Researcher: The surface this minibinder covers is a patch of helices and loops on Endonuclease III from Planctomycetota.

The target sequence is: MNYEKLMEVFNLMHDRYGPQKWWPGDSEYEVAVGAILTQNTNWRNVESALENLKNANSLDPFTIDEMPAEQLATLIRPAGYYNVKAKRLKNFNHWLITEHDGQIEQLNNKSIDTLREELLSVNGIGRETADSIILYAVKKPTFVVDAYTCRIMLRHQFIDPYADYEQVKDFFESCLPADVELFNEYHALLVQVGKNHCKPKAKCAGCPLESLPHELDPMF

The starting binder, 65 residues long, is: VTEADREFLARLDEYSEDELVELVAAFFDVDPDEARAQLDRAVGEDGPFGSWAAFYRHLYLMHLR

Predicted complex (target, then binder):
Amino acid sequence: MNYEKLMEVFNLMHDRYGPQKWWPGDSEYEVAVGAILTQNTNWRNVESALENLKNANSLDPFTIDEMPAEQLATLIRPAGYYNVKAKRLKNFNHWLITEHDGQIEQLNNKSIDTLREELLSVNGIGRETADSIILYAVKKPTFVVDAYTCRIMLRHQFIDPYADYEQVKDFFESCLPADVELFNEYHALLVQVGKNHCKPKAKCAGCPLESLPHELDPMF
Amino acid sequence: VTEADREFLARLDEYSEDELVELVAAFFDVDPDEARAQLDRAVGEDGPFGSWAAFYRHLYLMHLR
Repeated sequence: MNYEKLMEVFNLMHDRYGPQKWWPGDSEYEVAVGAILTQNTNWRNVESALENLKNANSLDPFTIDEMPAEQLATLIRPAGYYNVKAKRLKNFNHWLITEHDGQIEQLNNKSIDTLREELLSVNGIGRETADSIILYAVKKPTFVVDAYTCRIMLRHQFIDPYADYEQVKDFFESCLPADVELFNEYHALLVQVGKNHCKPKAKCAGCPLESLPHELDPMF
Repeated sequence: VTEADREFLARLDEYSEDELVELVAAFFDVDPDEARAQLDRAVGEDGPFGSWAAFYRHLYLMHLR
């Protein structure tokens, strides 16, 4: 029942927007850095920050770990919140260096649960960022929840208004096959719907999900 | 999400701007001016949230331990 309903949602979005093929990046490390930088900003700003790091030959765990925080903050300034994000990025790199020799490919040998627990222990890495790193950089099937996910699913009456991150994540994971490509595309397509239609003031006309049962909630 | 969490979150729409700033400042461990900037960005014309309360509710629910 819920599997079929969730796949109907997916197919409607996919038919409208086509394959999204997230996450762009030249390496798994770049993808992980991007996931940290994308907090509370848009992707275009993250691209600018990543370009600065690349142009400075600094997109590397050891270089970022050694760099003064102020210098890092300057390079990632386009991403906004750059002092906080510089600290978070240094915390991630310090963990990666001390626990995994600075080698993101070592994360492939860990179970999702172990990897998630470790990532969540890093100051400044929350559940969305941890799951983004696991799904997009390490390519293990964990579902990523964001504000768009919550708003769309609430309006379409799939989740409780006060569902927390883990409850929303578990709803998807208990209903869908554990498939990296599916989880990747599902999250990306929900973002497309959220940005183009399912805004705080909903623009339902032309939304691929318009015909499905929904109720607009002023809480968003 | 406990029943206490639900009661707290339901009352956020009654909070003043200063109370919401205090909550966001504590959440991010920043001073009130920075917290206001985050609230303004989150709710602004192109922001993903319809109100300051909606923004904090999202932060709380997404980071609930």

How do they meet?

Modeller: The structures and all effects on binding described here are computed predictions, not laboratory measurements. The binder's first and fourth helices lie against the target around Tyr162, the fourth also reaches target Ala147, and the third rests on target Tyr81. Each variant is compared with the baseline, the best design so far.

Researcher: What does H58Y+L64E do?

Modeller: It is predicted to leave binding about the same, and is not kept. In helix 4, binder Tyr58 retains histidine's contact with target Ala147, adds Asp146, and hydrogen bonds to Glu128 and the Ala147 backbone. In the binder's tail, Glu64 loses leucine's backbone hydrogen bond to target Arg127 and its contact with Asp164. Gains and losses may cancel.

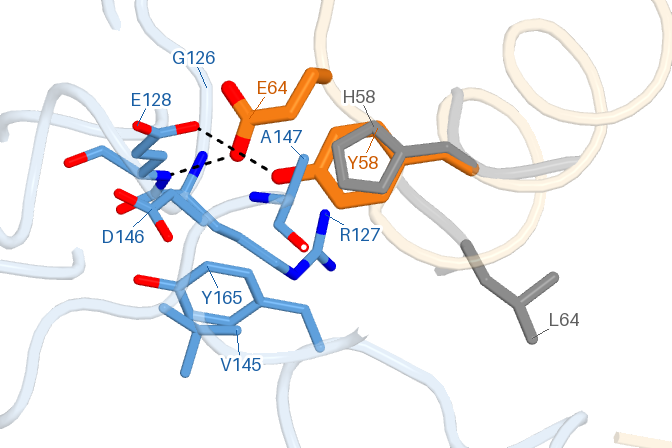
H58Y+L64E, with old side chains in gray, new ones in orange, and target residues including Arg127, Glu128 and Ala147 in blue. The close-ups each come from a single predicted structure, whose polar contacts are dashed; the discussion ignores those that don't recur across predictions.

Researcher: And E34H+R41A, in helix 3?

Modeller: The pair is predicted to be harmless, with no gain, so the baseline stays. Binder Arg41 lies against target Tyr81 and Glu34 grazes it, while neither replacement holds a contact. Those contacts seem dispensable, though a new hydrogen bond from binder Arg57 to the backbone of target Met219 could compensate.

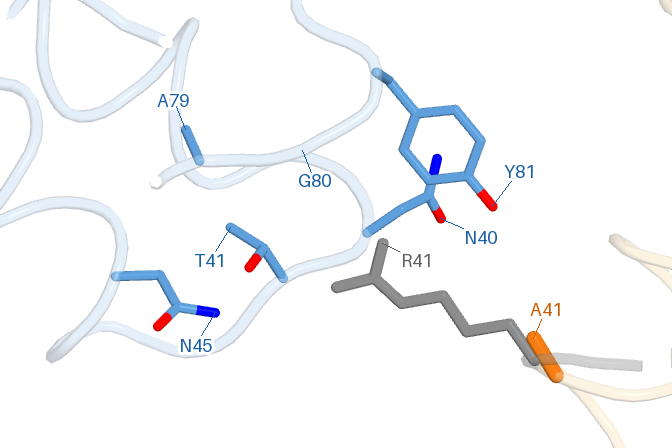
R41A, with target Asn40, Gly80 and Tyr81.

Researcher: How does H63G+L64Y fare?

Modeller: No real change in binding is predicted, and it is set aside. Binder position 63, ending helix 4, only skims the target with either residue. Binder Tyr64 trades leucine's contacts with target Arg127 and Asp164 for packing and a hydrogen bond with Glu128, apparently an even exchange.

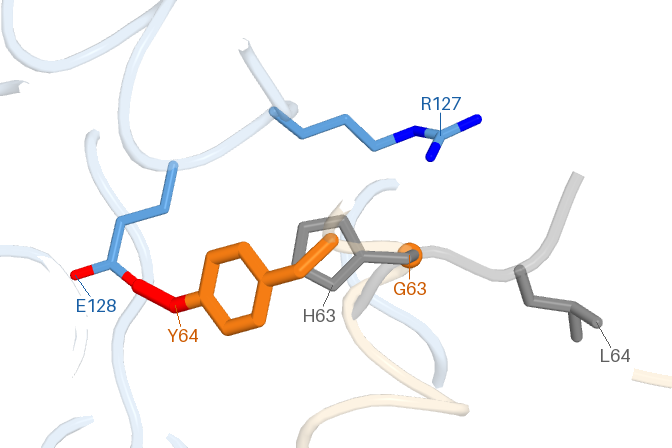
H63G+L64Y by target Arg127 and Glu128, with the old binder laid onto the new pose.

Researcher: What about E34D?

Modeller: It is predicted to be harmless but no help, so Glu34 stays. The binder's acidic side chain becomes one carbon shorter and still only brushes target Tyr81.

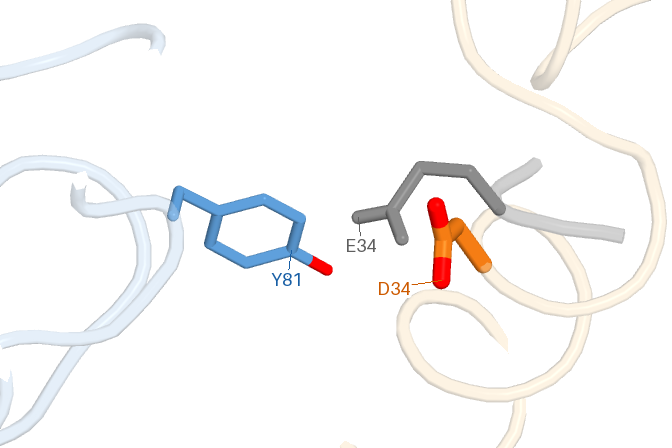
E34D, with target Tyr81.

Researcher: What happens with A35W+A37V, in helix 3?

Modeller: This variant is predicted to strengthen binding and becomes the baseline. Neither alanine has a lasting target contact, nor does the new Val37. Binder Trp35, however, reaches target Tyr81 and Tyr82, and binder Leu39 now meets Tyr81 too. A broad aromatic ring plausibly suits these tyrosines, but this comparison cannot separate the two substitutions.

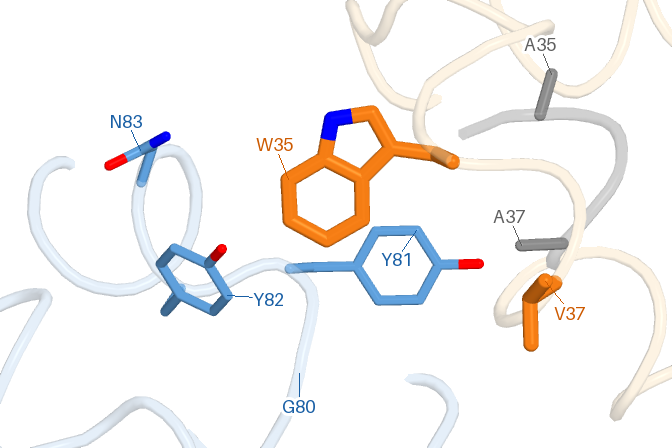
A35W+A37V near target Tyr81 and Tyr82, with the old binder superimposed on the new pose.

Researcher: And G47M, in the loop after that helix?

Modeller: Predicted binding is essentially unchanged, and glycine is retained. Despite its length, binder Met47 only grazes target Pro200, as glycine does. Elsewhere, binder Leu61 loses its contact with target Asp164.

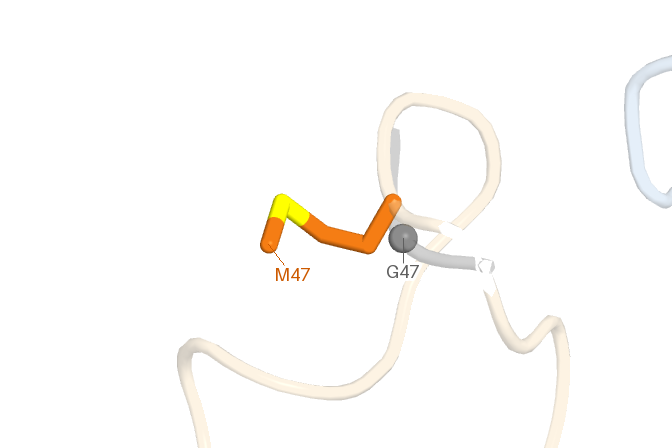
G47M, with no target residue close enough to be drawn.

Researcher: What comes of L9A+M62L?

Modeller: It is predicted to destabilize the complex severely and is dropped. In the baseline, binder Leu9 in helix 1 rests on target Tyr162, while Met62 in helix 4 fits against target Cys150, Asp164 and Tyr165. The variant cannot be placed reliably, so its contacts are unknown. Alanine may be too short, or branched leucine may fit poorly where flexible methionine lies, or both.

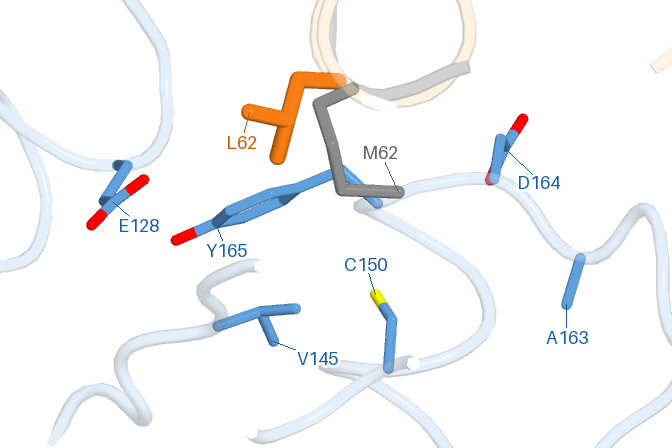
M62L, with target Cys150, Asp164 and Tyr165.

Researcher: How about Q38R+L39Y, in helix 3?

Modeller: These substitutions are predicted to weaken binding, so neither is kept. Binder Gln38 lightly touches target Tyr81, and Leu39 sits against that ring. There is no trustworthy pose for the variant. Larger side chains might crowd the tyrosine, but either substitution could be responsible.

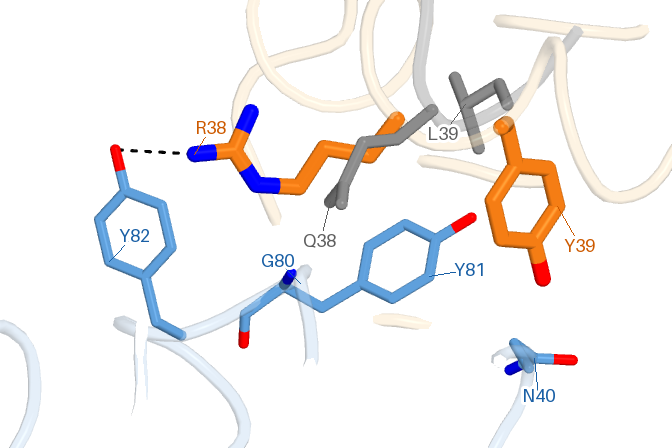
Q38R+L39Y, with target Gly80, Tyr81 and Tyr82.

Researcher: What does R57Y do in helix 4?

Modeller: It is predicted to diminish binding, and arginine stays. Binder Arg57 lies along target Met219, whereas the tyrosine variant's placement is uncertain. A rigid ring may be harder to accommodate here than a flexible chain.

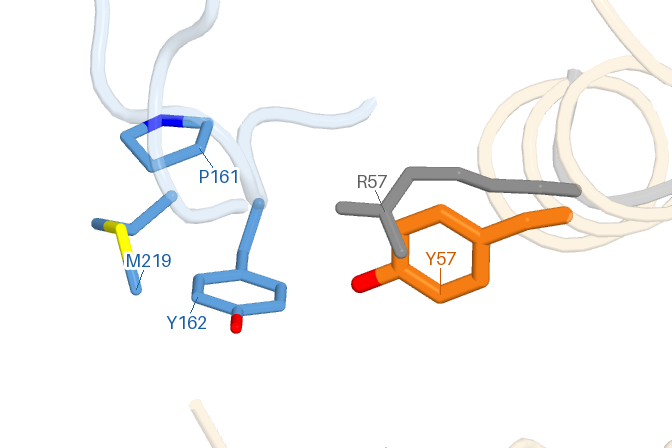
R57Y, with target Pro161, Tyr162 and Met219.

Researcher: And A54Q, in the same helix?

Modeller: The predicted effect is neutral, leaving the baseline as it is. Binder Ala54 has only a glancing contact with target Phe220, and the longer, polar glutamine finds no consistent partner.

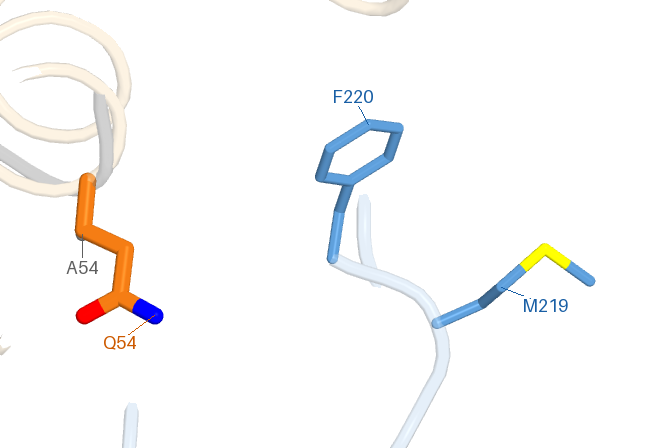
A54Q, with target Met219 and Phe220.

Researcher: What is the outcome for H58L?

Modeller: It is predicted to be very harmful and is discarded. Binder His58 sits against target Ala147, and with leucine no dependable pose emerges. Since tyrosine is tolerated here alongside L64E, the position may need a flat ring or a hydrogen bonding group, both of which leucine lacks.

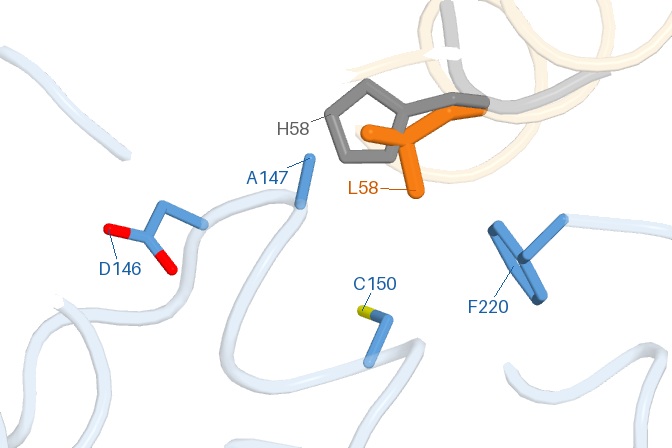
H58L, with target Asp146, Ala147 and Cys150.

Researcher: What about P48L, in the loop before helix 4?

Modeller: It is predicted to stabilize the complex and joins the baseline. Binder Leu48 preserves proline's backbone hydrogen bond to target Arg151 and adds packing against Ala147 and Tyr148. Covering that nonpolar surface probably helps. At the tail, binder Arg65 also gains a backbone hydrogen bond to target Arg127 and contact with Asp164.

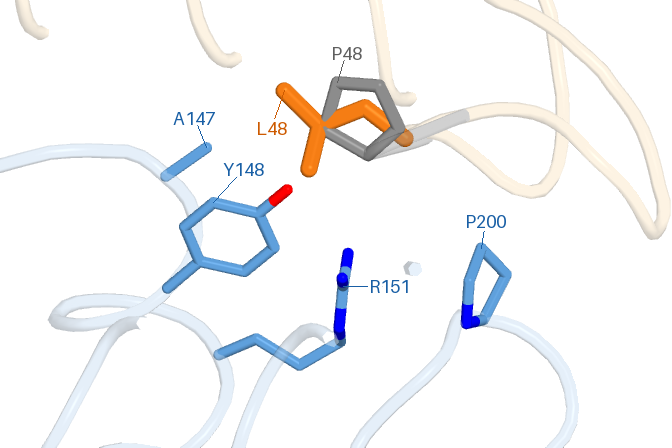
P48L, with target Ala147, Tyr148 and Arg151.

Researcher: What if V37A restores the original alanine?

Modeller: That is predicted to be harmless, though without a gain Val37 stays. Neither residue engages the target steadily, suggesting that valine contributes little. Binder Arg65 loses its contact with target Asp164 at no evident cost.

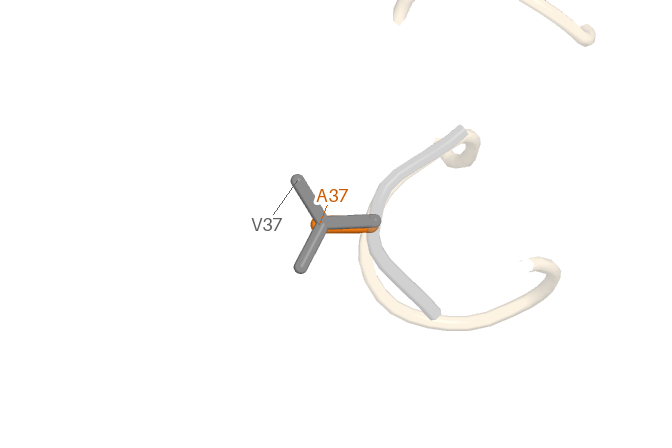
V37A, with no target residue near enough to show.

Researcher: How does Q38Y compare?

Modeller: Binding is predicted to hold level, so Gln38 remains. Binder Tyr38 settles against target Gly80 and Tyr81, where glutamine only skims Tyr81. Meanwhile, binder Arg65 loses its packing and salt bridge with target Asp164, which may offset the added contact.

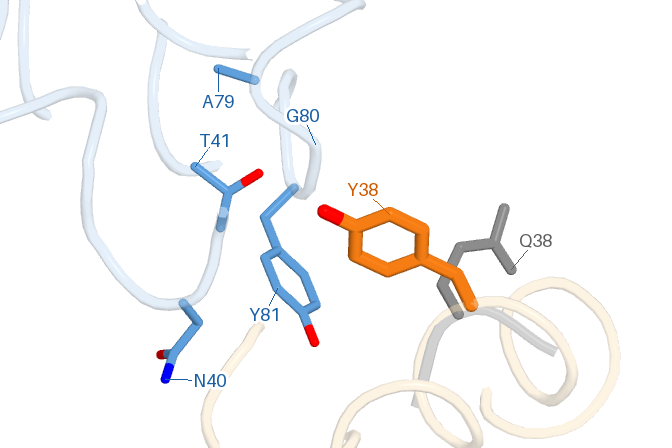
Q38Y, with target Gly80 and Tyr81.

Researcher: And W35A, restoring that alanine?

Modeller: It is predicted to make little difference, and the baseline keeps Trp35. Alanine gives up the contacts with target Tyr81 and Tyr82. Binder Leu39 also leaves target Tyr81, binder Leu48 leaves target Ala147, and binder Asp29 loses a salt bridge with target Lys87, while binder Gln38 gains contact with Tyr81. The contacts do not explain why so much loss is tolerated. With Leu48 present, neither half of A35W+A37V appears individually essential.

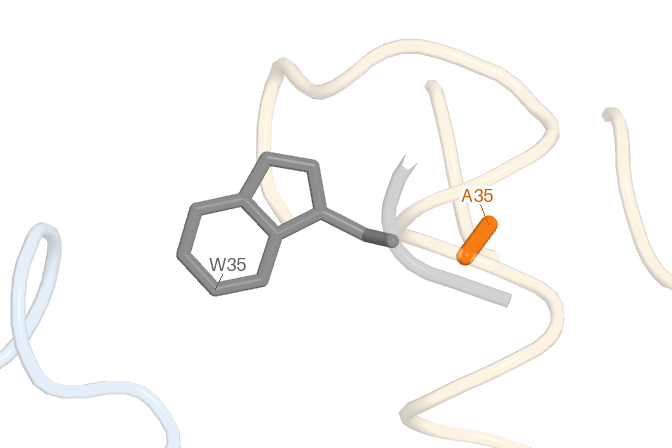
W35A, with the old binder laid onto the new pose and no target residue close enough to draw.

Researcher: What does F28I do in helix 2?

Modeller: It is predicted to boost binding and is carried forward. Like phenylalanine, binder Ile28 contacts target Asn40 and Tyr81, but its backbone also hydrogen bonds to Arg88. In the adjoining binder loop, Asp29 now meets target Val84, and Val30 meets target Tyr81 and Val84, although binder Arg65 leaves target Asp164. The smaller side chain may let this loop settle closer.

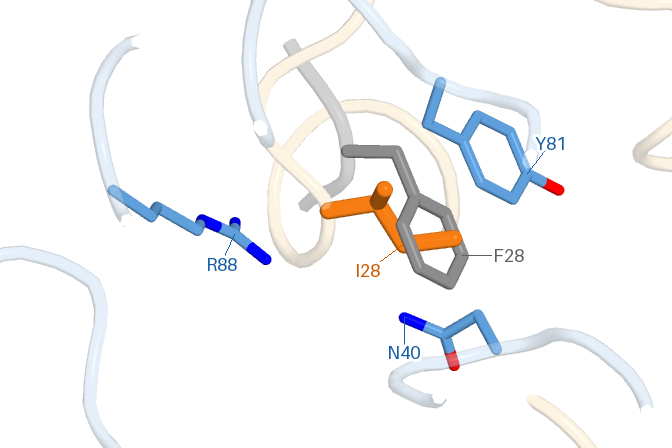
F28I, with target Asn40, Tyr81 and Arg88.

Researcher: How about R57L?

Modeller: Leucine is predicted to be harmless here, but offers no advantage and is not adopted. In this baseline, binder Arg57 hydrogen bonds to the backbone of target Pro161 and lies against Tyr162 and Met219. Leucine keeps only the Tyr162 contact. The charge thus seems optional, and tyrosine's difficulty, on an earlier baseline, may be one of shape.

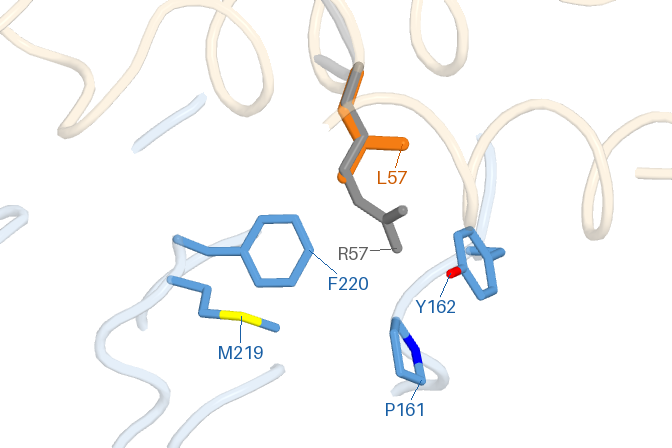
R57L, with target Pro161, Tyr162 and Met219.

Researcher: And R6Y, in helix 1?

Modeller: It is predicted to weaken binding greatly, so arginine is retained. Binder Tyr6 still contacts target Tyr162, but cannot replace arginine's salt bridge with Asp160. Binder Val1 also loses touch with Tyr162. The missing charge pair is the likeliest cause.

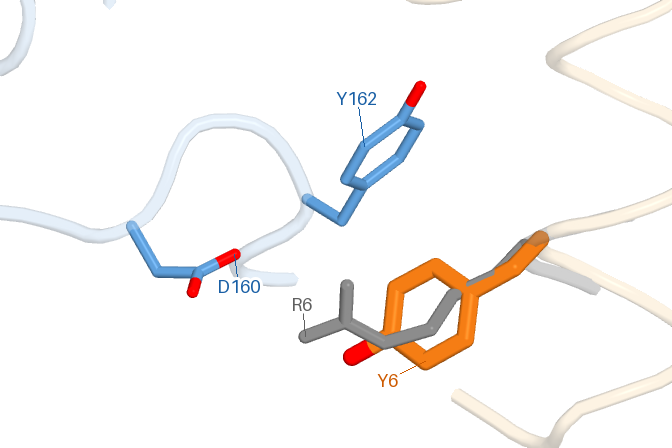
R6Y, with target Asp160 and Tyr162.

Researcher: Which design is best overall?

Modeller: The one carrying F28I+A35W+A37V+P48L. Together these are predicted to strengthen binding greatly over the start, with a confidently modelled interface.

Its sequence is: VTEADREFLARLDEYSEDELVELVAAFIDVDPDEWRVQLDRAVGEDGLFGSWAAFYRHLYLMHLR

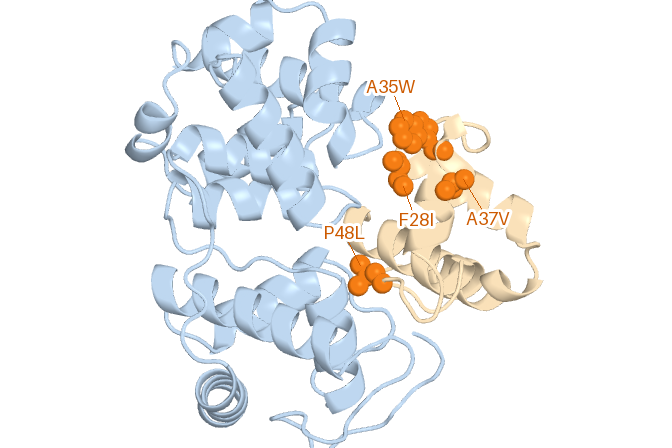
The whole final complex, with the target in pale blue, the binder in pale orange, and side chains that differ from the start as orange spheres.

Researcher: What does this target want from a binder?

Modeller: Along target Asp160 to Tyr165, the predictions favor a positive partner for Asp160, supplied by binder Arg6, and nonpolar packing from binder Leu9, Leu61 and Met62. Around target Ala147 and Tyr148, they favor leucine at binder position 48, with its backbone bonded to target Arg151, and a polar ring such as histidine at 58.

Near target Tyr81, Val84 and Arg88, they prefer compact, nonpolar isoleucine to phenylalanine at binder position 28. Binder Trp35 and Leu39 also cover Tyr81, although the tryptophan can be removed with little predicted effect. Binder positions 34, 37, 47 and 54 hardly engage the target and tolerate the substitutions tried.

The predictions argue against tyrosine at binder position 6 or 57, leucine at 58, and the pairs L9A+M62L and Q38R+L39Y. Overall, they favor well-fitted nonpolar side chains at 28 and 48, with the salt bridge to target Asp160 and the packing of helix 4 preserved.